# Mutating an antibody Fv against a HicB family antitoxin

A loop tyrosine, lying between two aromatic side chains of the antibody, marked the binding site on the type II toxin-antitoxin system HicB family antitoxin from Negativicoccus succinicivorans. All structures and binding effects described here came from computation rather than experiment.

Target sequence, possibly one domain of the protein: MNKRYPAIFTKEGSGKYAVSFPDLDGCYTCGNSPNEAMENAAEASGLFLVSALEDGETVPEPSKLEDITCDENEIVAYVVADINDTQDLRNKT

Starting Fv: VH: EVQLVQSGAEVKKPGDSLKISCKGSGYRFTSASIGWVRQKPGKGLEWMGIIATFNSFTRYSPSSLGQVSISVDKSISTAYLQWSSLKASDTAMYYCAREPNRLRKDIPIQAFDYWGQGTLVTVSS VL: QSVLTQPPSVSAAPGQKVTISCSGSNSNIGRNYVSWYQQLPETAPKLLIYENNKRPSGIPDRFSGSKSGTSATLGITGLQTGDEADYYCGTLDKNLFIFVFGTGTKVTVL

Computed backbone of the complex, before any changes:
Amino acid sequence: MNKRYPAIFTKEGSGKYAVSFPDLDGCYTCGNSPNEAMENAAEASGLFLVSALEDGETVPEPSKLEDITCDENEIVAYVVADINDTQDLRNKT
Amino acid sequence: EVQLVQSGAEVKKPGDSLKISCKGSGYRFTSASIGWVRQKPGKGLEWMGIIATFNSFTRYSPSSLGQVSISVDKSISTAYLQWSSLKASDTAMYYCAREPNRLRKDIPIQAFDYWGQGTLVTVSS
Amino acid sequence: QSVLTQPPSVSAAPGQKVTISCSGSNSNIGRNYVSWYQQLPETAPKLLIYENNKRPSGIPDRFSGSKSGTSATLGITGLQTGDEADYYCGTLDKNLFIFVFGTGTKVTVL
């Protein structure tokens, strides 16, 4: 299953990137570089959605990238969340 | 019923270490983050930090960063707040509170919907 | 550091209405949902309002919330002596990825 959600990548004063998801409240991660932040975002969103599906929730429709407002230190990009990996469930329980 | 039960009051001296706990029950522990909130005597609420229990992602307030450690043990549904060396200025009531990270529209998001009873920490010489 | 400013106190007679303002910025209230918390004397805070204007189960409809721009407001109608408490707004700050509480407002029932 291939789901894409917009994520906001916020460059911090430390040089790290914090990641949030406008459609996935409480799904946060970070990375020391843009590539690391993107990889961590894909993993975090996947784990978040799997946890929500286990609770009987449905995945939300992704917002459009152009509808996301961001500041000068922020970049918005789609992140592919992979929710088919049952091994992630085993590692988290 | 959702409950957050915190460890008991502590009386400490400057330089002591301390680890206080917050046990969640009545919900799936990984479906919510746990935040820690400090209230010094006669003062308002001060958010200290949060841990997303599903992946252990943590964020600290600027005043708490490098001063405390937030952790979780998912196997016993417990979050912790830990100091390596207490100061007298750490005297406060410490609350844990949950922030649901669920997608349901009928559950509060971006808010602390259930709170622990508080742990009073007194640090005096 | 982000600050959510509230008046230190408000007061009114029983049955009257009070409003509590919460003033923030584009990086917090302007972009994020506002929540409100009631702290009765010697107790833990309790969630009163979430998502700007929604009430959790068990909160009476005389409590209301609103948000405009970078400010939020809590309204209490039909003020009762049991409403005498401290009230805090709260929201995320996207620039810092932290949560912030307002400075707090003491409500006194005359």

Binder residues carry the prefix H: (heavy chain) or L: (light chain), target residues carry none, and numbering is sequential along each chain. Each step was compared with the working design, the best obtained up to that point.

## 1. H:R28T/H:F54M

H:Arg28, in CDR-H1, hydrogen-bonded to Ser51 and formed salt bridges with Glu54 and Asp55. H:Phe54, in CDR-H2, rested against Cys27 and the helix residues Ala44, Leu47 and Phe48. In simulations, the variant was predicted to bind far less favorably than the working design. It had no reliable pose and was discarded. Losing the charge pairs, the ring or both may have been responsible.

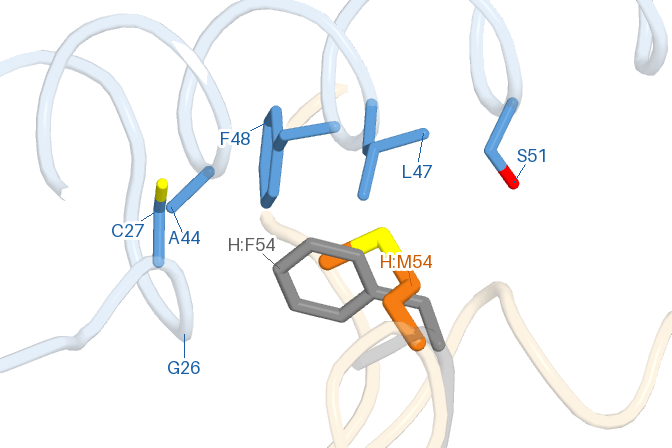
H:F54M near Cys27, Leu47 and Phe48, with the old side chain gray, the new one orange and target residues blue. In every panel, a dashed line is a polar contact in that particular model; the text follows the consensus of the predictions, so the two can differ.

## 2. H:S31Y/H:Q110D/L:R31H

H:Ser31 grazed Asp55, and H:Gln110 hydrogen-bonded to Asp25. L:Arg31, in CDR-L1, bonded to the Thr69 backbone and paired with Asp71 and Glu74. Predicted binding fell sharply, and the mutations were dropped. The complex could not be modelled with confidence, but an aspartate facing Asp25 and a mostly neutral histidine replacing arginine would both suit this acidic surface poorly.

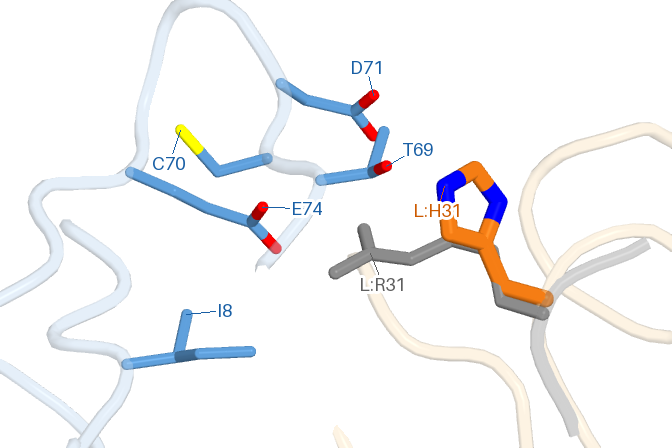
L:R31H, overlaid on the earlier design's pose, near Thr69, Asp71 and Glu74.

## 3. H:N55I/H:R59W/H:I109R

H:Asn55 lightly touched Tyr28 and Ala44, H:Arg59 formed a salt bridge with Glu12, and H:Ile109 lay against Asp25. The model indicated severely impaired binding, and the variant was set aside. No dependable pose emerged. Tryptophan could not have kept the Glu12 salt bridge, which offered one possible explanation.

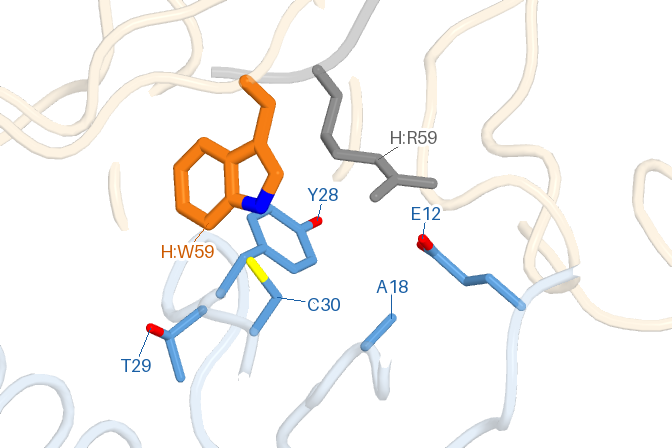
H:R59W near Glu12, Tyr28 and Cys30.

## 4. H:T53I/H:E99M/L:K94Q

Neither H:Thr53 nor H:Glu99 made steady target contact, while L:Lys94, in CDR-L3, only brushed Glu74. The combination was predicted to enhance affinity and became the working design. L:Gln94 hydrogen-bonded to Ser20 on a target strand, the new heavy-chain residues stayed out of contact, and H:Arg28 stopped packing against Glu54. The new bond may have helped, as may removing a negative charge near an acidic target, but the contributions were not separated.

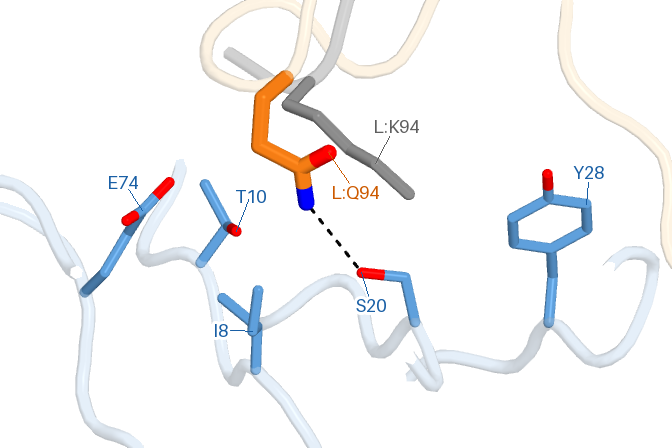
L:K94Q near Ile8, Thr10, Ser20 and Glu74.

## 5. H:F54H/H:N101A/L:R31Y

H:Phe54 occupied its hydrophobic patch, H:Asn101 in CDR-H3 packed against Gly26 and Phe48, and L:Arg31 held Thr69 and Glu74. Together, the mutations appeared highly unfavorable to computed binding and were not kept. The pose was uncertain. A more polar ring, a shortened side chain and a lost charge could each have weakened a separate part of the interface.

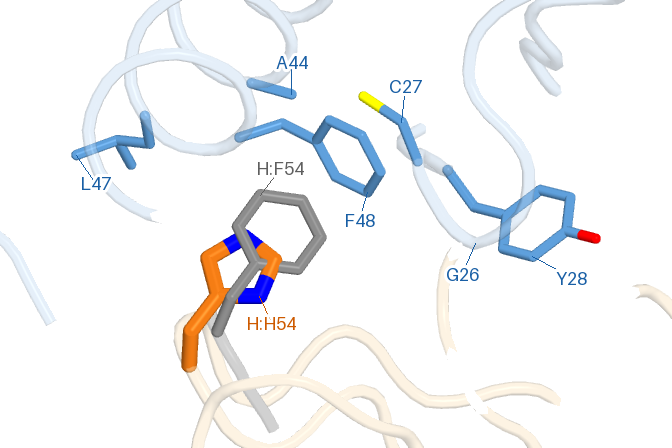
H:F54H, overlaid on the earlier design's pose, near Cys27, Leu47 and Phe48.

## 6. H:L103I

H:Leu103, in CDR-H3, packed against Pro60. According to the structural model, isoleucine left binding essentially unaffected, so leucine stayed. H:Ile103 contacted Phe48, Ala52 and Glu57 instead, while H:Arg102 gained packing and a backbone hydrogen bond with Asp25, and H:Arg104 paired with Glu57. The isomer apparently rearranged the loop's contacts without net benefit.

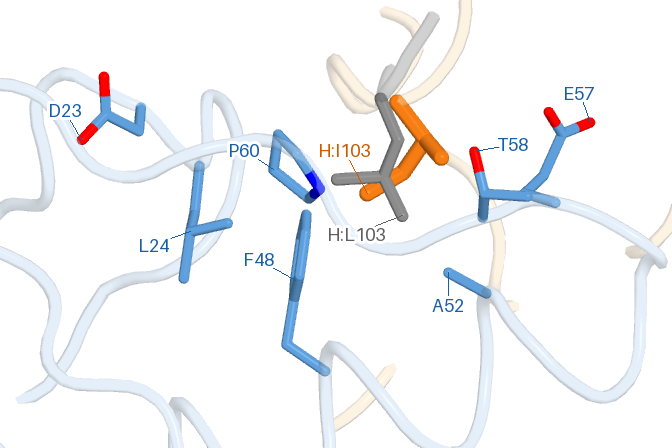
H:L103I near Phe48, Ala52, Glu57 and Pro60.

## 7. H:I109R/L:P56A

H:Ile109, in CDR-H3, presented a nonpolar side chain to Asp25, and L:Pro56, in CDR-L2, had no steady target contact. The variant was predicted to bind more favorably, and both mutations were carried forward. H:Arg109 formed a salt bridge with Asp25, while L:Ala56 remained out of contact. Charge pairing was the likeliest explanation, although arginine was never tested alone. Its presence here suggested that the loss in step 3 involved the other mutations.

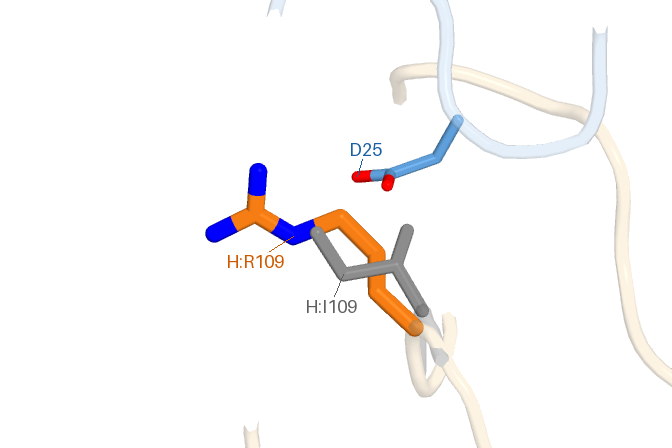
H:I109R beside Asp25.

## 8. H:F54Y/H:R59I

H:Phe54 contacted Cys27, Ala44, Leu47 and Phe48, and H:Arg59 paired with Glu12. Predicted binding was far below that of the working design, which was retained. No trustworthy pose was obtained. The tyrosine hydroxyl may have fitted poorly among nonpolar residues, and isoleucine offered Glu12 no countercharge.

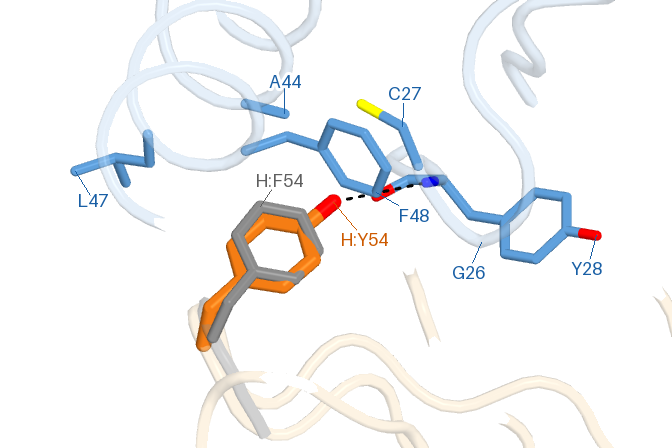
H:F54Y near Cys27, Ala44, Leu47 and Phe48.

## 9. L:L92F

L:Leu92, in CDR-L3, made only marginal contact with Tyr28. The model returned essentially unaltered binding, and the mutation was not adopted. L:Phe92 had no steady target contact, suggesting that the larger ring found nothing useful to pack against.

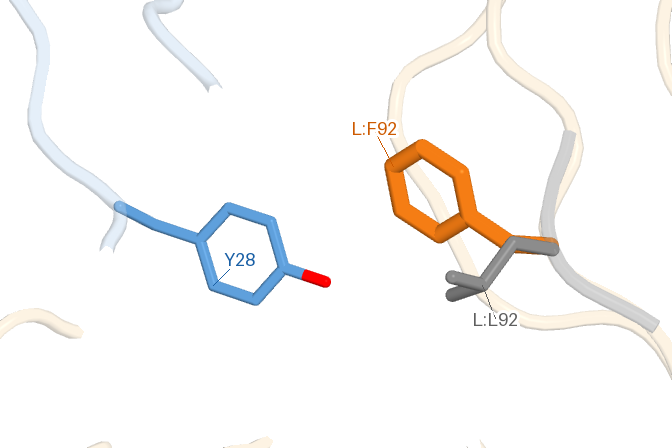
L:L92F near Tyr28.

## 10. H:R28Y/H:R59F/L:N95V

H:Arg28 paired with Glu54 and Asp55, and H:Arg59 with Glu12. L:Asn95 skimmed Thr10, Asp71, Asn73 and Glu74. The set was predicted to reduce affinity greatly and was rejected. H:Tyr28 packed against Asp55, H:Phe59 against target Tyr28, and L:Val95 remained peripheral. In CDR-H3, H:Arg104 gained a salt bridge with Glu57, but packing against Gly26 and Leu24 was lost. Aromatic packing probably could not replace the charge pairs of the substituted arginines.

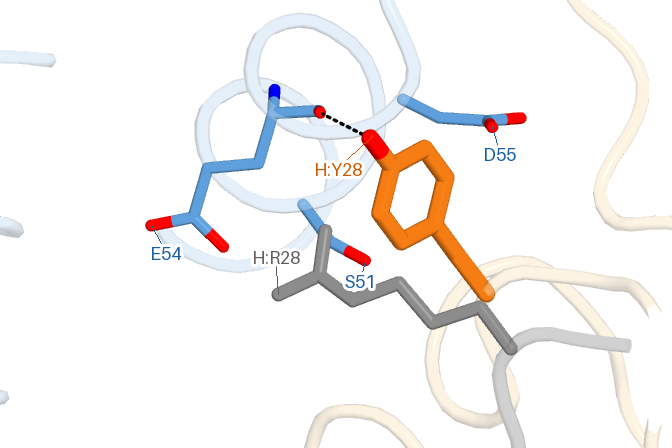
H:R28Y near Ser51, Glu54 and Asp55.

## 11. H:S56N/L:L92F/L:N95R

H:Ser56 made no steady target contact, L:Leu92 grazed Tyr28, and L:Asn95 sat at the edge of the patch around Asp71 and Glu74. These mutations appeared favorable to modelled binding and entered the working design. H:Asn56 stayed out of contact, L:Phe92 brushed Tyr28, L:Arg95 brushed Thr10 and Asn73, and H:Gln110 gained packing against Asp25. These contacts did little to explain the gain. L:L92F alone had been neutral, and longer-range attraction from the added arginine was only a possibility.

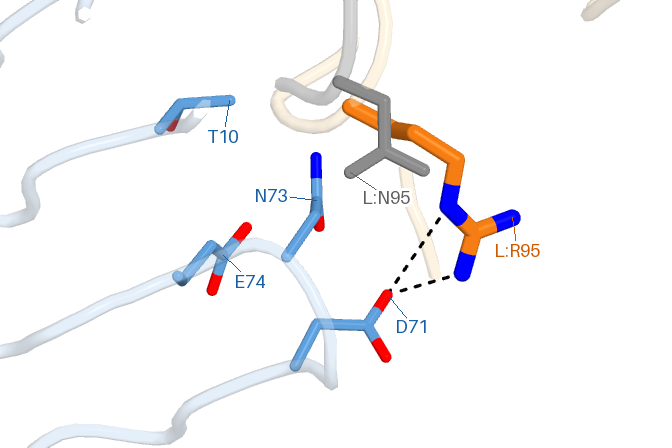
L:N95R near Thr10, Asp71, Asn73 and Glu74.

## 12. H:F57V/L:R31I

H:Phe57, in CDR-H2, lay across Tyr28, Thr29 and Cys30, while L:Arg31 bonded to the Thr69 backbone and Glu74. The structural model showed a large decrease in binding, and neither mutation was kept. H:Val57 no longer reached Cys30, and L:Ile31 lost steady target contact. New packing and a backbone hydrogen bond from H:Ala52 to Tyr28 apparently did not compensate for the smaller side chain and missing charge.

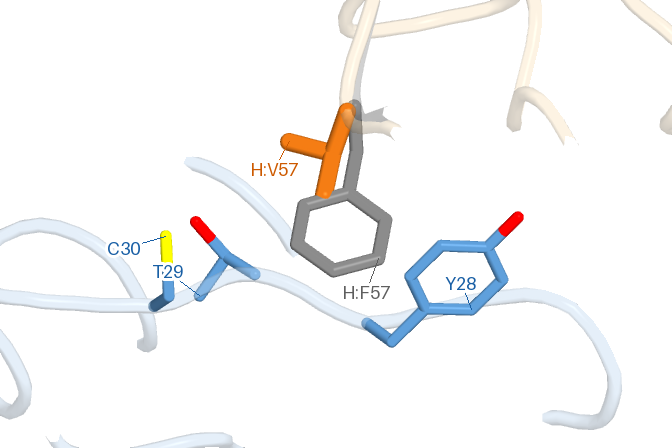
H:F57V near Tyr28, Thr29 and Cys30.

## 13. H:L103I

In the current working design, H:Leu103 packed against Leu24, Phe48 and Pro60, and its backbone bonded to Glu57. The isoleucine variant was predicted to bind more favorably and was adopted. H:Ile103 contacted Asp25 and Pro60, H:Arg102 bonded to the Ser51 backbone, H:Arg104 paired with Glu57, and H:Arg28 gained packing against Asp55. H:Arg28 lost its Glu54 salt bridge, and H:Arg109 and H:Gln110 lost packing against Asp25. Because the same mutation was neutral in step 6, its benefit probably depended on the intervening changes.

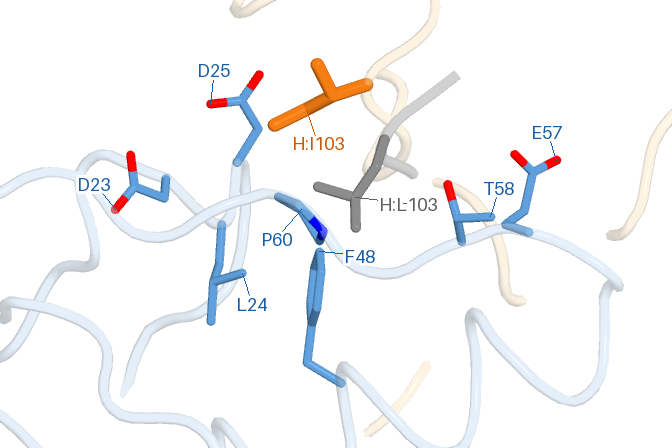
H:L103I near Leu24, Asp25, Phe48 and Pro60.

## 14. H:S31E/H:F54L/L:F97Y

H:Ser31 grazed Asp55, and H:Phe54 packed against Cys27, Leu47 and Phe48. L:Phe97, in CDR-L3, covered Ala18, Val19, Ser20 and Tyr28. Predicted binding declined, and the working design stood. H:Glu31 placed a like charge near Asp55, and H:Leu54 contacted Leu47 and Ser51. L:Tyr97 bonded to the Val19 and Thr29 backbones but no longer packed against Ser20. L:Gln94 lost Ile8 and Thr10, and H:Ile103 lost Asp25. Repulsion and disturbed light-chain contacts were both plausible causes.

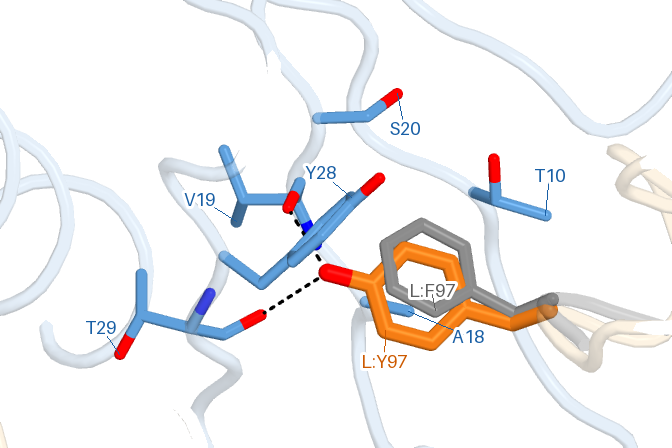
L:F97Y near Ala18, Val19, Ser20, Tyr28 and Thr29.

## 15. H:F54L

H:Phe54 again started against Cys27, Leu47 and Phe48. The model indicated about the same binding with leucine, so phenylalanine was retained. H:Leu54 kept Leu47 and Phe48 and exchanged Cys27 for Ser51. H:Arg102 traded Ser51 and Ala52 for a backbone bond with Asp25, and H:Ile103 picked up Ala52. A nonpolar side chain thus seemed sufficient without a ring, pointing to H:S31E, L:F97Y or their combination with leucine as the problem in step 14.

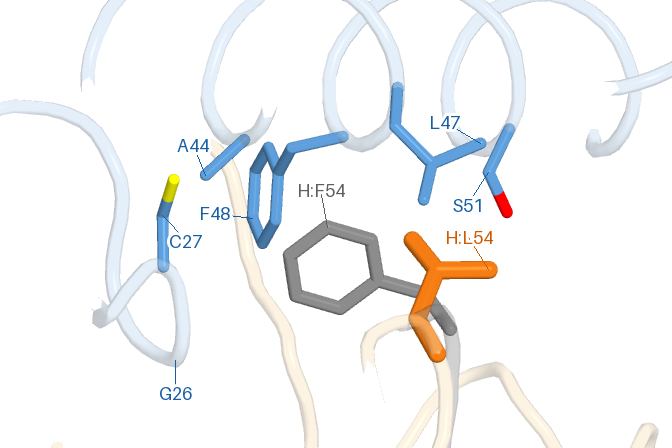
H:F54L near Cys27, Leu47, Phe48 and Ser51.

## The final design and the target's preferences

The best design came from step 13 and carried H:T53I/H:S56N/H:E99M/H:L103I/H:I109R and L:P56A/L:L92F/L:K94Q/L:N95R. It had a confidently modelled interface and was predicted to bind far better than the starting Fv.

Final Fv: VH: EVQLVQSGAEVKKPGDSLKISCKGSGYRFTSASIGWVRQKPGKGLEWMGIIAIFNNFTRYSPSSLGQVSISVDKSISTAYLQWSSLKASDTAMYYCARMPNRIRKDIPRQAFDYWGQGTLVTVSS VL: QSVLTQPPSVSAAPGQKVTISCSGSNSNIGRNYVSWYQQLPETAPKLLIYENNKRASGIPDRFSGSKSGTSATLGITGLQTGDEADYYCGTFDQRLFIFVFGTGTKVTVL

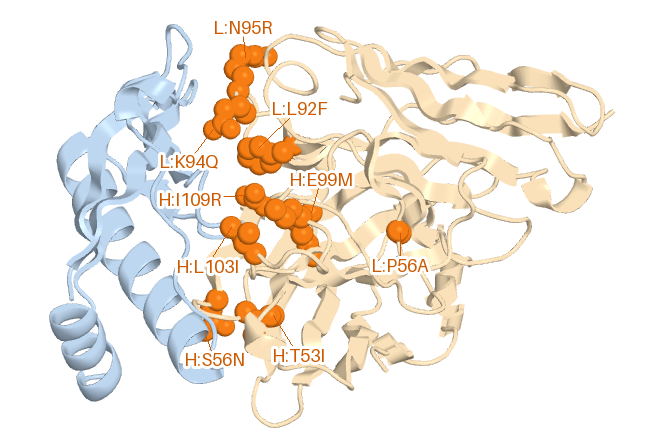
The final complex, with the target pale blue, the binder pale orange and side chains differing from the start shown as orange spheres.

The predictions favored positive charges facing the target's acidic residues: H:Arg28 and H:Arg102 at Asp55, H:Arg59 at Glu12, H:Arg104 at Glu57, H:Arg109 at Asp25 and L:Arg31 at Glu74. Every variant replacing H:Arg28, H:Arg59 or L:Arg31 was predicted to fare far worse, although each also carried other mutations.

The nonpolar contacts favored phenylalanine or leucine at H:54 against Leu47 and Phe48, phenylalanine at H:57 and L:97 around Tyr28, and, in the later background, isoleucine at H:103 beside Pro60. Neutral polar residues supplied hydrogen bonds, from L:Gln94 to Thr10 and Ser20, and from H:Asn101 and H:Gln110 to Asp25.

With the caution that these changes were tested only in combination, the predictions argued against removing the charge-paired arginines, placing acids near Asp25 or Asp55, shrinking H:Phe57, or putting polar rings at H:54.